A nanobody against a RelE/ParE family toxin

The surface covered by this nanobody ran from the target's N-terminal strand across the neighbouring helices, with hydrophobic side chains along much of it and polar and charged ones at its edge. The target was a RelE/ParE family toxin from a type II toxin-antitoxin system of Sphingomonadaceae. All structures and binding effects here were computed, not measured, and may be mistaken.

Target sequence: MIALRFRKEAEADLRDVVSYYRDVAPEVLPRILDDIHHALRRLQDYPQLGAAVEGRSFRRIVTLRYHFKIAYLIEEPFLTVLGIFRYQDRES

Starting nanobody: QVQLQESGGGLVQAGGSLRLSCAASGYTFSLLQEAWYRQAPGKEREFVAAIHTRGSTAYADSVKGRFTISRDNAKNTVYLQMNSLKPEDTAVYYCAALALSFEGAVDYWGQGTQVTVSS

The predicted pose of the binder on its target:
């Protein structure tokens, strides 16, 4: 197991996701949070699950149900979440 | 609203032991992990130990083999057993909870408990 932490950009990303779906599809929001939660828990147990991004120091995983991308670094003792986005977020 | 309350701090001689407790109330959210951090005067807060909801643990290198984090789910309480204490363990110890909520990713923090290790 590895400890999680969020960078400020990733906190903002998740806040934006919550705000957006609260406005446009609030009935889906609990499922989106569960999907992201499941992905993060798996990364805590298996930090190497995400694909290394060529030419970059970070890794990326896609969530199982709603296909959010989670960008992260392994910085022992932490897994640092860098971003959470869908198609429209071009950070990677 | 989540509230975290630390207890069990105090003054202890080097080589001694203490057990910290963190009682939690108000949980209505998707918990990811609970952790202990510490902060000595004039230093940045540093990670000590974490436990996630299925019981897996992580430790900072400086405390491995001396400190043990555990959780009592029935009491909603996280413990930090600190053995073989050293003067450099002197700090305010904070418990923290990381959760996903309808407000995003939220870190909840206790107010801290002082641990002082005398030589």
């Amino acid at each position: 197991m590895i400890a999680l932490r969020f960078r400020k950009e990733a906190e903002a990303d998740l806040r934006d996701v919550v705000s957006y779906y609260r406005d446009v599809a609030p009935e889906v929001l609990p499922r989106i949070l569960d999907d992201i939660h499941h992905a993060l828990r798996r990364l805590q147990d298996y930090p190497q699950l995400g694909a290394a991004v060529e030419g970059r120091s970070f890794r990326r995983i896609v969530t199982l149900r709603y296909h959010f991308k989670i960008a992260y670094l392994i910085e022992e003792p932490f897994l640092t979440v860098l971003g959470i986005f869908r198609y429209q977020d071009r950070e990677s | 609203q989540v509230q975290l309350q630390e207890s069990g701090g105090g003054l202890v001689q080097a080589g001694g032991s203490l057990r910290l407790s963190c009682a939690a109330s108000g949980y209505t959210f998707s918990l990811l992990q609970e952790a202990w951090y510490r902060q000595a005067p004039g230093k940045e807060r540093e990670f000590v130990a974490a436990i996630h909801t299925r019981g897996s643990t992580a430790y900072a290198d400086s405390v491995k083999g001396r400190f043990t984090i555990s959780r009592d789910n029935a009491k909603n309480t996280v413990y930090l057993q600190m053995n073989s204490l050293k003067p450099e363990d002197t700090a305010v110890y904070y418990c923290a909870a990381l959760a996903l909520s309808f407000e995003g990713a939220v870190d909840y923090w206790g107010q801290g408990t002082q641990v002082t290790v005398s030589s």

Residues were numbered sequentially along each chain, not by an antibody scheme. Each design was made from the best one so far, called the baseline, and compared with it.

Design 1. Two changes were made in CDR2: R to Y at position 54 and S to I at position 56. R54 had formed a salt bridge with target D45 while lying against the like-charged R41, and S56 had rested on target M1. As a result of the pair, predicted affinity fell sharply. Y54 only grazed R41, I56 stayed on M1, and a backbone hydrogen bond from binder L31 moved from target H37 to R41. Two bulky replacements may have suited this edge poorly, though neither was tested alone.

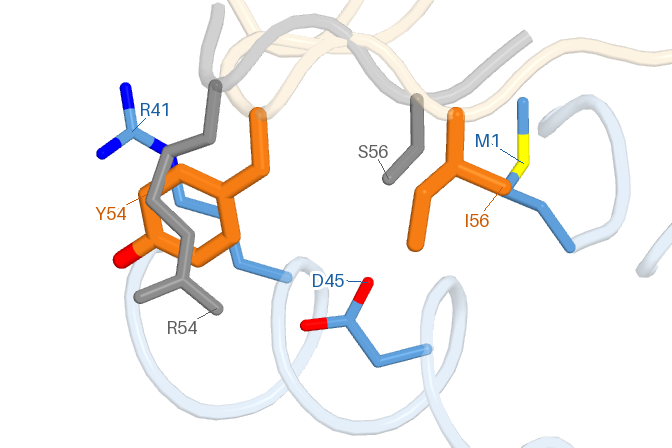
R to Y at position 54 and S to I at position 56, with old side chains gray, new ones orange, and target M1, R41 and D45 blue. Throughout, dashed lines are the polar contacts of just the one model drawn; the text follows the consensus of the predictions, so the two can differ.

Design 2. CDR1 received L to D at position 32 and Q to S at position 33. L32 had packed against target L4, H37 and L40, while Q33 had hydrogen-bonded to target Q44 and the L4 backbone. In this variant, predicted recognition of the target was far poorer than in the baseline. No reliable bound arrangement emerged. A carboxylate among leucines would be costly, and serine was probably too short to make both of glutamine's bonds.

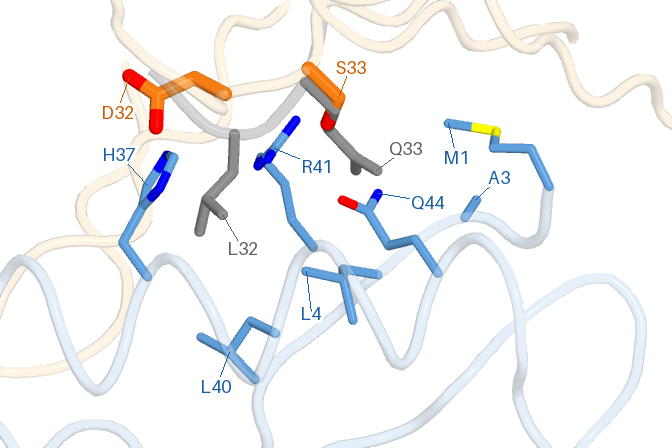
L to D at position 32 and Q to S at position 33, overlaid on the earlier pose near target L4, H37, L40 and Q44.

Design 3. The change was A to D at position 105, in CDR3, where alanine had sat against target F6. The short version: likely much worse binding. The nanobody could not be placed with confidence. Aspartate presumably had to shed water beside an aromatic ring that offered its charge no partner.

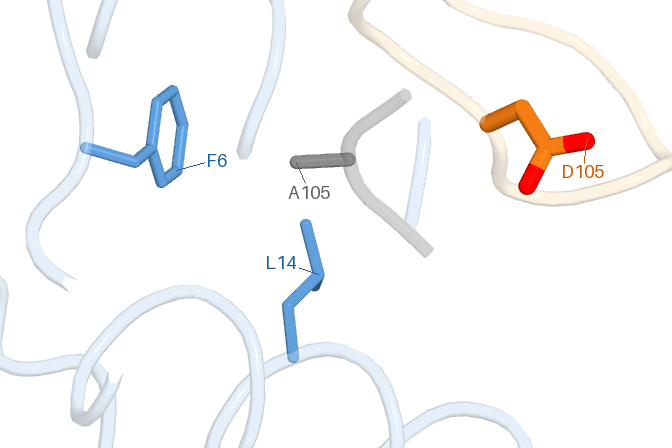
A to D at position 105, overlaid on the earlier pose near target F6 and L14.

Design 4. CDR2 received A to M at position 50 and S to H at position 56. A50 had brushed target M1 and A3, and S56 had lain against M1. The changes left the nanobody a weaker binder in the prediction. M50 now packed against A3, and H56 remained on M1. These contacts did not explain the loss, although crowding near the target's N-terminus was possible.

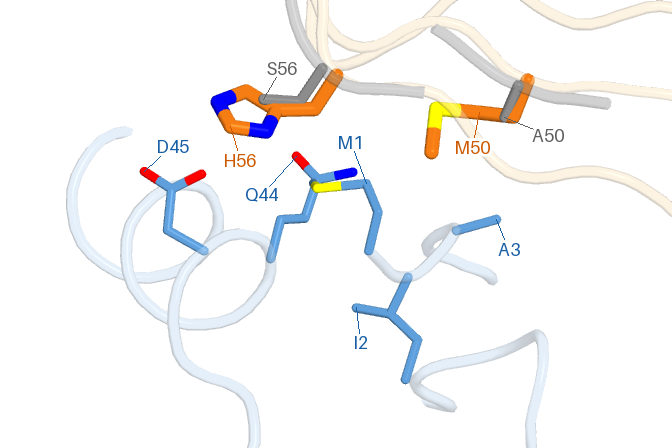
A to M at position 50 and S to H at position 56, with target M1, I2 and A3.

Design 5. CDR3 received L to F at position 98 and F to L at position 102. L98 had contacted target L4 and F6. F102 had covered target L29, P30 and L33, with a backbone hydrogen bond to R22. Predicted binding after the exchange was much weaker. There was no trustworthy pose, and this design alone could not show whether the added ring or the removed one mattered.

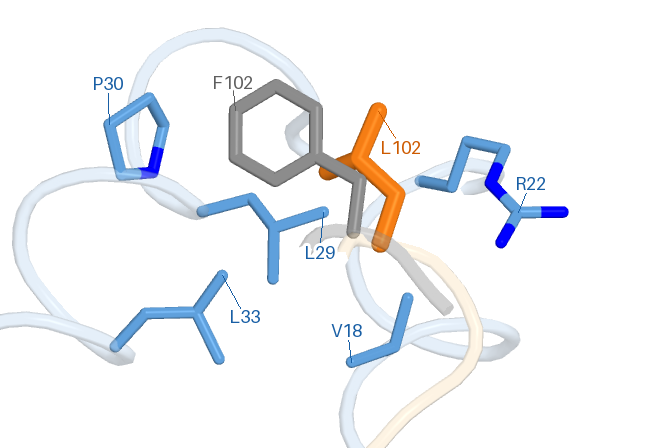
F to L at position 102, with target R22, L29, P30 and L33.

Design 6. The change of L to F at position 98 was made alone, replacing the leucine that lay on target L4 and F6. As a result, computed affinity dropped steeply. Again no dependable pose was found. This change was thus damaging by itself, probably because a broad, rigid ring fitted badly where a branched leucine had met the strand.

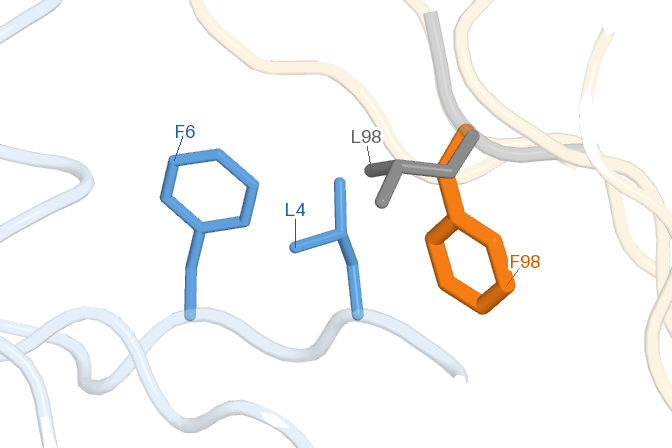
L to F at position 98, with target L4 and F6.

Design 7. Here L to F at position 98 came with F to Y at position 102. L98 had touched target L4 and F6, and F102 the patch of L29, P30 and L33. In this variant, modelled recognition was poorer than in the baseline. Y102 kept that patch and the backbone bond to target R22, but F98 packed only against L4, and binder L100 lost target L40. Since the loss was smaller than with F98 alone, tyrosine may have partly compensated, for reasons the contacts did not reveal.

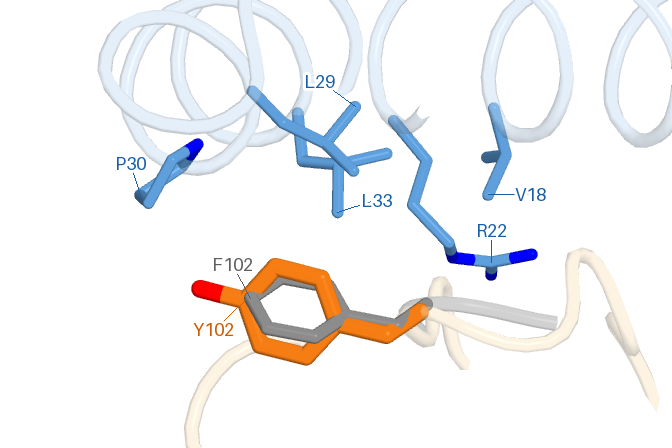
F to Y at position 102, with target R22, L29, P30 and L33.

Design 8. The change was T to S at position 53, in CDR2, where threonine had made glancing contact with target R41. In brief, binding was likely better, and this design became the baseline. S53 lightly touched both H37 and R41 of the target. Losing a methyl group may have let the hydroxyl settle nearer these polar residues, but such faint contacts were thin evidence.

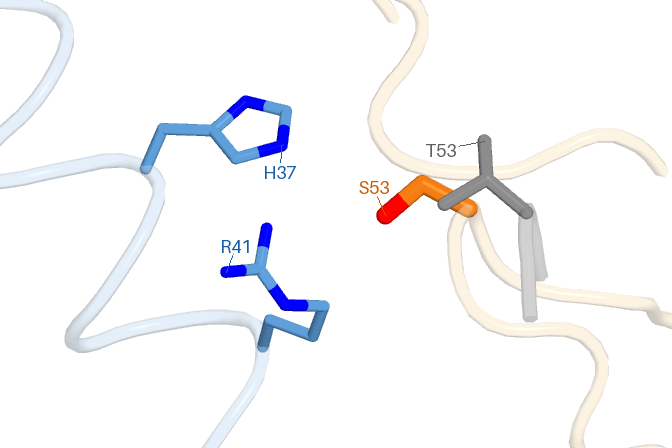
T to S at position 53, with target H37 and R41.

Design 9. The changes were L to I at position 31, in CDR1, and H to N at position 52, in CDR2. In the baseline, L31 had skimmed target H37, while H52 had pressed against M1, R41, Q44 and D45 and hydrogen-bonded to D45. The pair left the nanobody a stronger predicted binder, and both were carried forward. I31 still skimmed H37, whereas N52 kept M1 and bonded to Q44. A compact amide may have suited this polar site, though its contribution was not isolated.

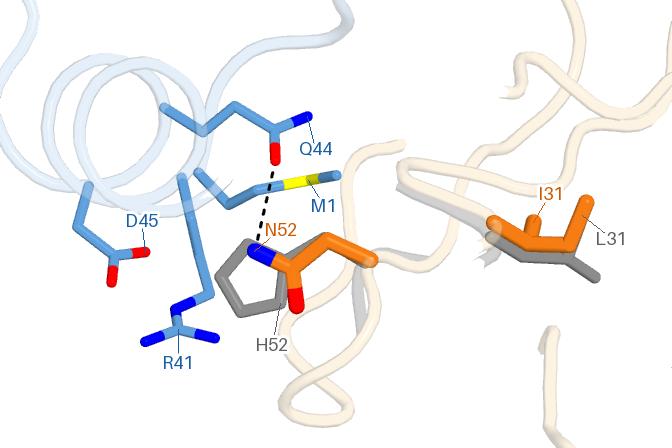
H to N at position 52 and L to I at position 31, with target M1, R41, Q44 and D45.

Design 10. The change was T to V at position 57, a CDR2 residue that had scarcely reached target M1. Binding afterwards was predicted to be about the same, and the baseline stood. Valine was equally peripheral, suggesting that the target hardly distinguished a hydroxyl from a methyl here.

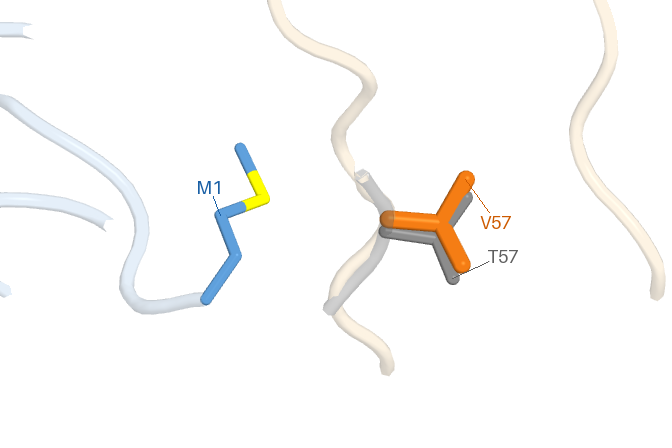
T to V at position 57, with target M1.

Design 11. This design combined R to G at position 54 with A to T at position 99, in CDR3. R54 had paired with target D45 while lying against R41, and A99 had made no lasting target contact. As a result of the two changes, predicted affinity increased, and both entered the baseline. G54 only brushed R41, and T99 had no steady partner. Elsewhere, binder L32 traded target L4 for F6, and binder L100 gained L14 and L33. Relief of repulsion between the arginines may have outweighed the lost salt bridge, or T99 may have adjusted CDR3.

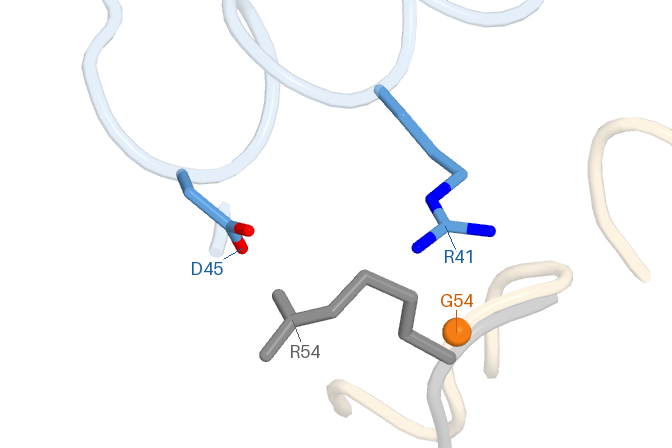
R to G at position 54, with target R41 and D45.

Design 12. The change of S to T at position 53 restored the original residue, where serine had by now formed a hydrogen bond with target H37. Predicted recognition was about equal to that of the baseline, so serine stayed. T53 made only slight contact with target H37 and R41. Serine's earlier advantage apparently depended on its surroundings, which had since changed at positions 52 and 54.

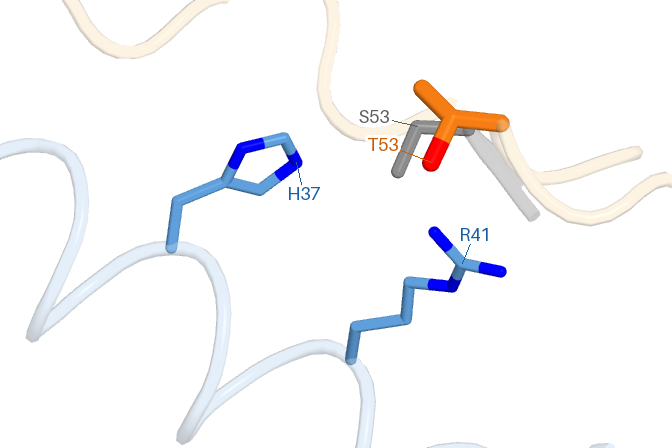
S to T at position 53, with target H37 and R41.

Design 13. The change was S to G at position 56, where serine had lain on target M1 and hydrogen-bonded to D45. The short version: likely no real change, with the baseline retained. Glycine lost the bond and hardly reached M1. The bond was perhaps worth little, as often happens where water can substitute for a polar partner.

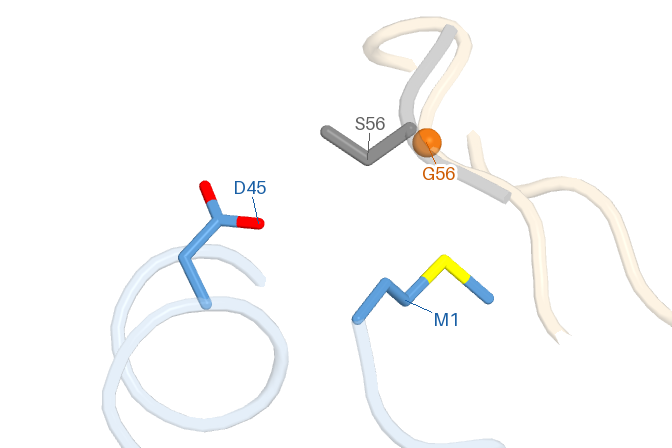
S to G at position 56, with target M1 and D45.

Design 14. The change was L to R at position 32, where leucine had packed against target F6, H37 and L40. It left the nanobody a weaker binder by prediction. R32 found no stable contact, and binder L100 gained target F6 while losing L33 and I36. The charged side chain probably avoided this largely nonpolar patch, consistent with the earlier design containing aspartate here.

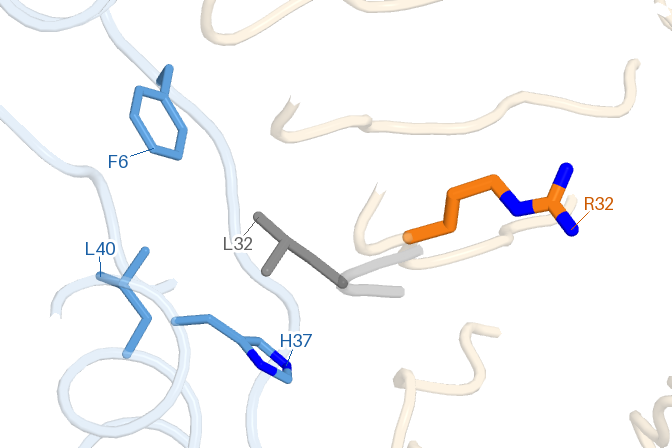
L to R at position 32, with target F6, H37 and L40.

Design 15. The change was L to I at position 100, in CDR3, where leucine had contacted target L14, L33, I36 and H37. Computed binding afterwards was stronger, and this design became the baseline. I100 packed against target F6, L14 and L40. Binder L32 exchanged target F6 for R41, and binder N52 added a hydrogen bond to D45. Branching closer to the backbone may have fitted the same hydrophobic volume better between strand and helices.

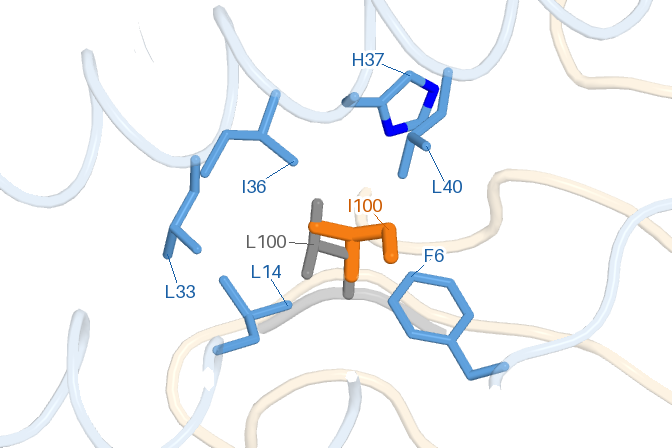
L to I at position 100, with target F6, L14, L33, I36, H37 and L40.

Design 16. The changes were Q to I at position 33 and N to E at position 52. Q33 had hydrogen-bonded to the target's L4 backbone and Q44, and N52 to Q44 and D45. As a result of the pair, predicted affinity decreased greatly. No convincing complex was obtained. Isoleucine could not supply side-chain hydrogen bonds, and glutamate would bring negative charge beside D45, so either or both could have been responsible.

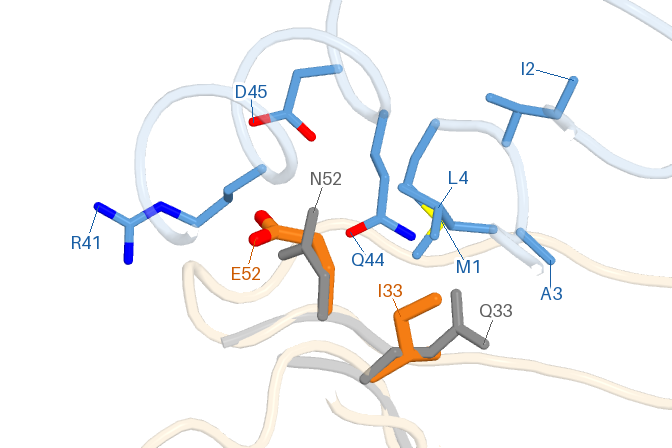
Q to I at position 33 and N to E at position 52, overlaid on the earlier pose near target L4, Q44 and D45.

Design 17. The change was F to H at position 102, whose ring had rested on target L29, P30 and L33. In this variant, modelled recognition roughly matched the baseline, and phenylalanine was kept. H102 held L29 and L33, lost P30 and made a backbone hydrogen bond to target R22. A smaller, more polar ring seemed sufficient for this patch.

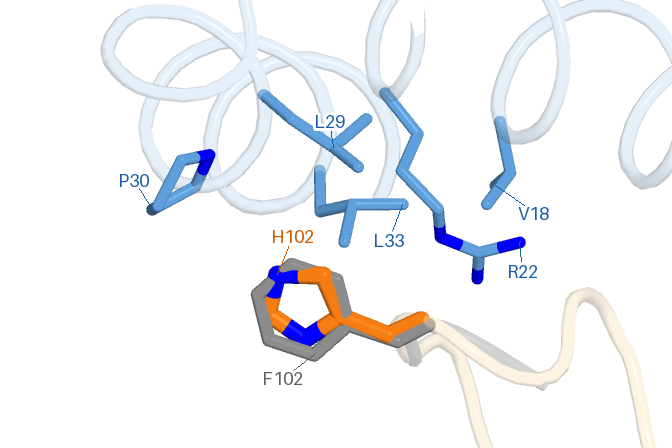
F to H at position 102, with target R22, L29, P30 and L33.

Design 18. The changes were S to Y at position 53 and S to D at position 101. S53 had hydrogen-bonded to target H37 and R41, while S101, in CDR3, had grazed V18 and L33. In short, binding was likely worse. Y53 lay against R41 without either bond, and D101 remained marginal. Binder N52 lost its packing against R41, and binder I100 gained H37. The cost may have come from tyrosine's bulk and lost bonds, from a charge near nonpolar residues, or from both.

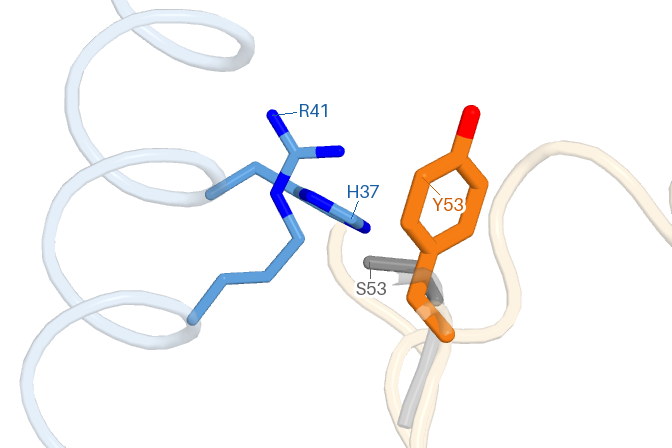
S to Y at position 53, with target H37 and R41.

The best design overall was design 15, predicted to bind far better than the starting nanobody and modelled with a confident interface. It carried L to I at position 31, H to N at position 52, T to S at position 53, R to G at position 54, A to T at position 99 and L to I at position 100.

Final sequence: QVQLQESGGGLVQAGGSLRLSCAASGYTFSILQEAWYRQAPGKEREFVAAINSGGSTAYADSVKGRFTISRDNAKNTVYLQMNSLKPEDTAVYYCAALTISFEGAVDYWGQGTQVTVSS

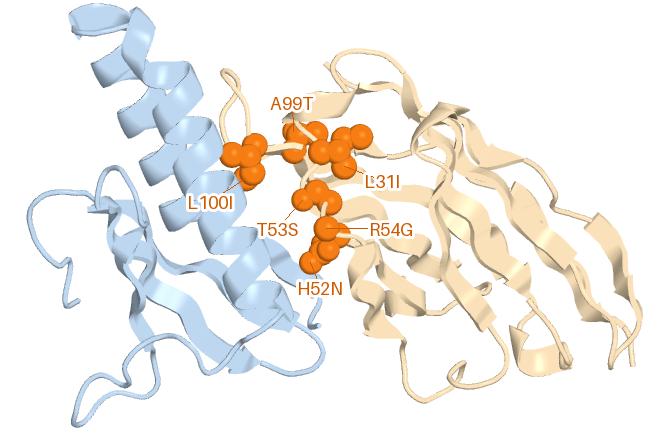
The whole final complex, with the target pale blue, the binder pale orange and side chains that differed from the start as orange spheres.

The predictions favored a binder with closely fitted aliphatic side chains on the target's hydrophobic surface: L32 on target H37 and L40, L98 on L4 and F6, I100 on F6, L14 and L40, and A105 on F6. A ring at binder position 102 covered target L29 and L33, with phenylalanine and histidine serving about equally. Framework F47 lay on target A3, P77 and F78 but was never varied.

At the polar edge, they favored neutral hydrogen-bonding residues: binder Q33 for the target's L4 backbone and Q44, N52 for Q44 and D45, and a small hydroxyl residue at position 53 near H37 and R41. Glycine at binder position 54 was favored together with threonine at 99, while positions 56 and 57 tolerated modest changes. The predictions argued against charge at positions 32 and 105 and against phenylalanine at 98. On the less certain evidence of paired changes, they also discouraged replacing the amides at 33 and 52 or adding bulk at 50, 53 and 56.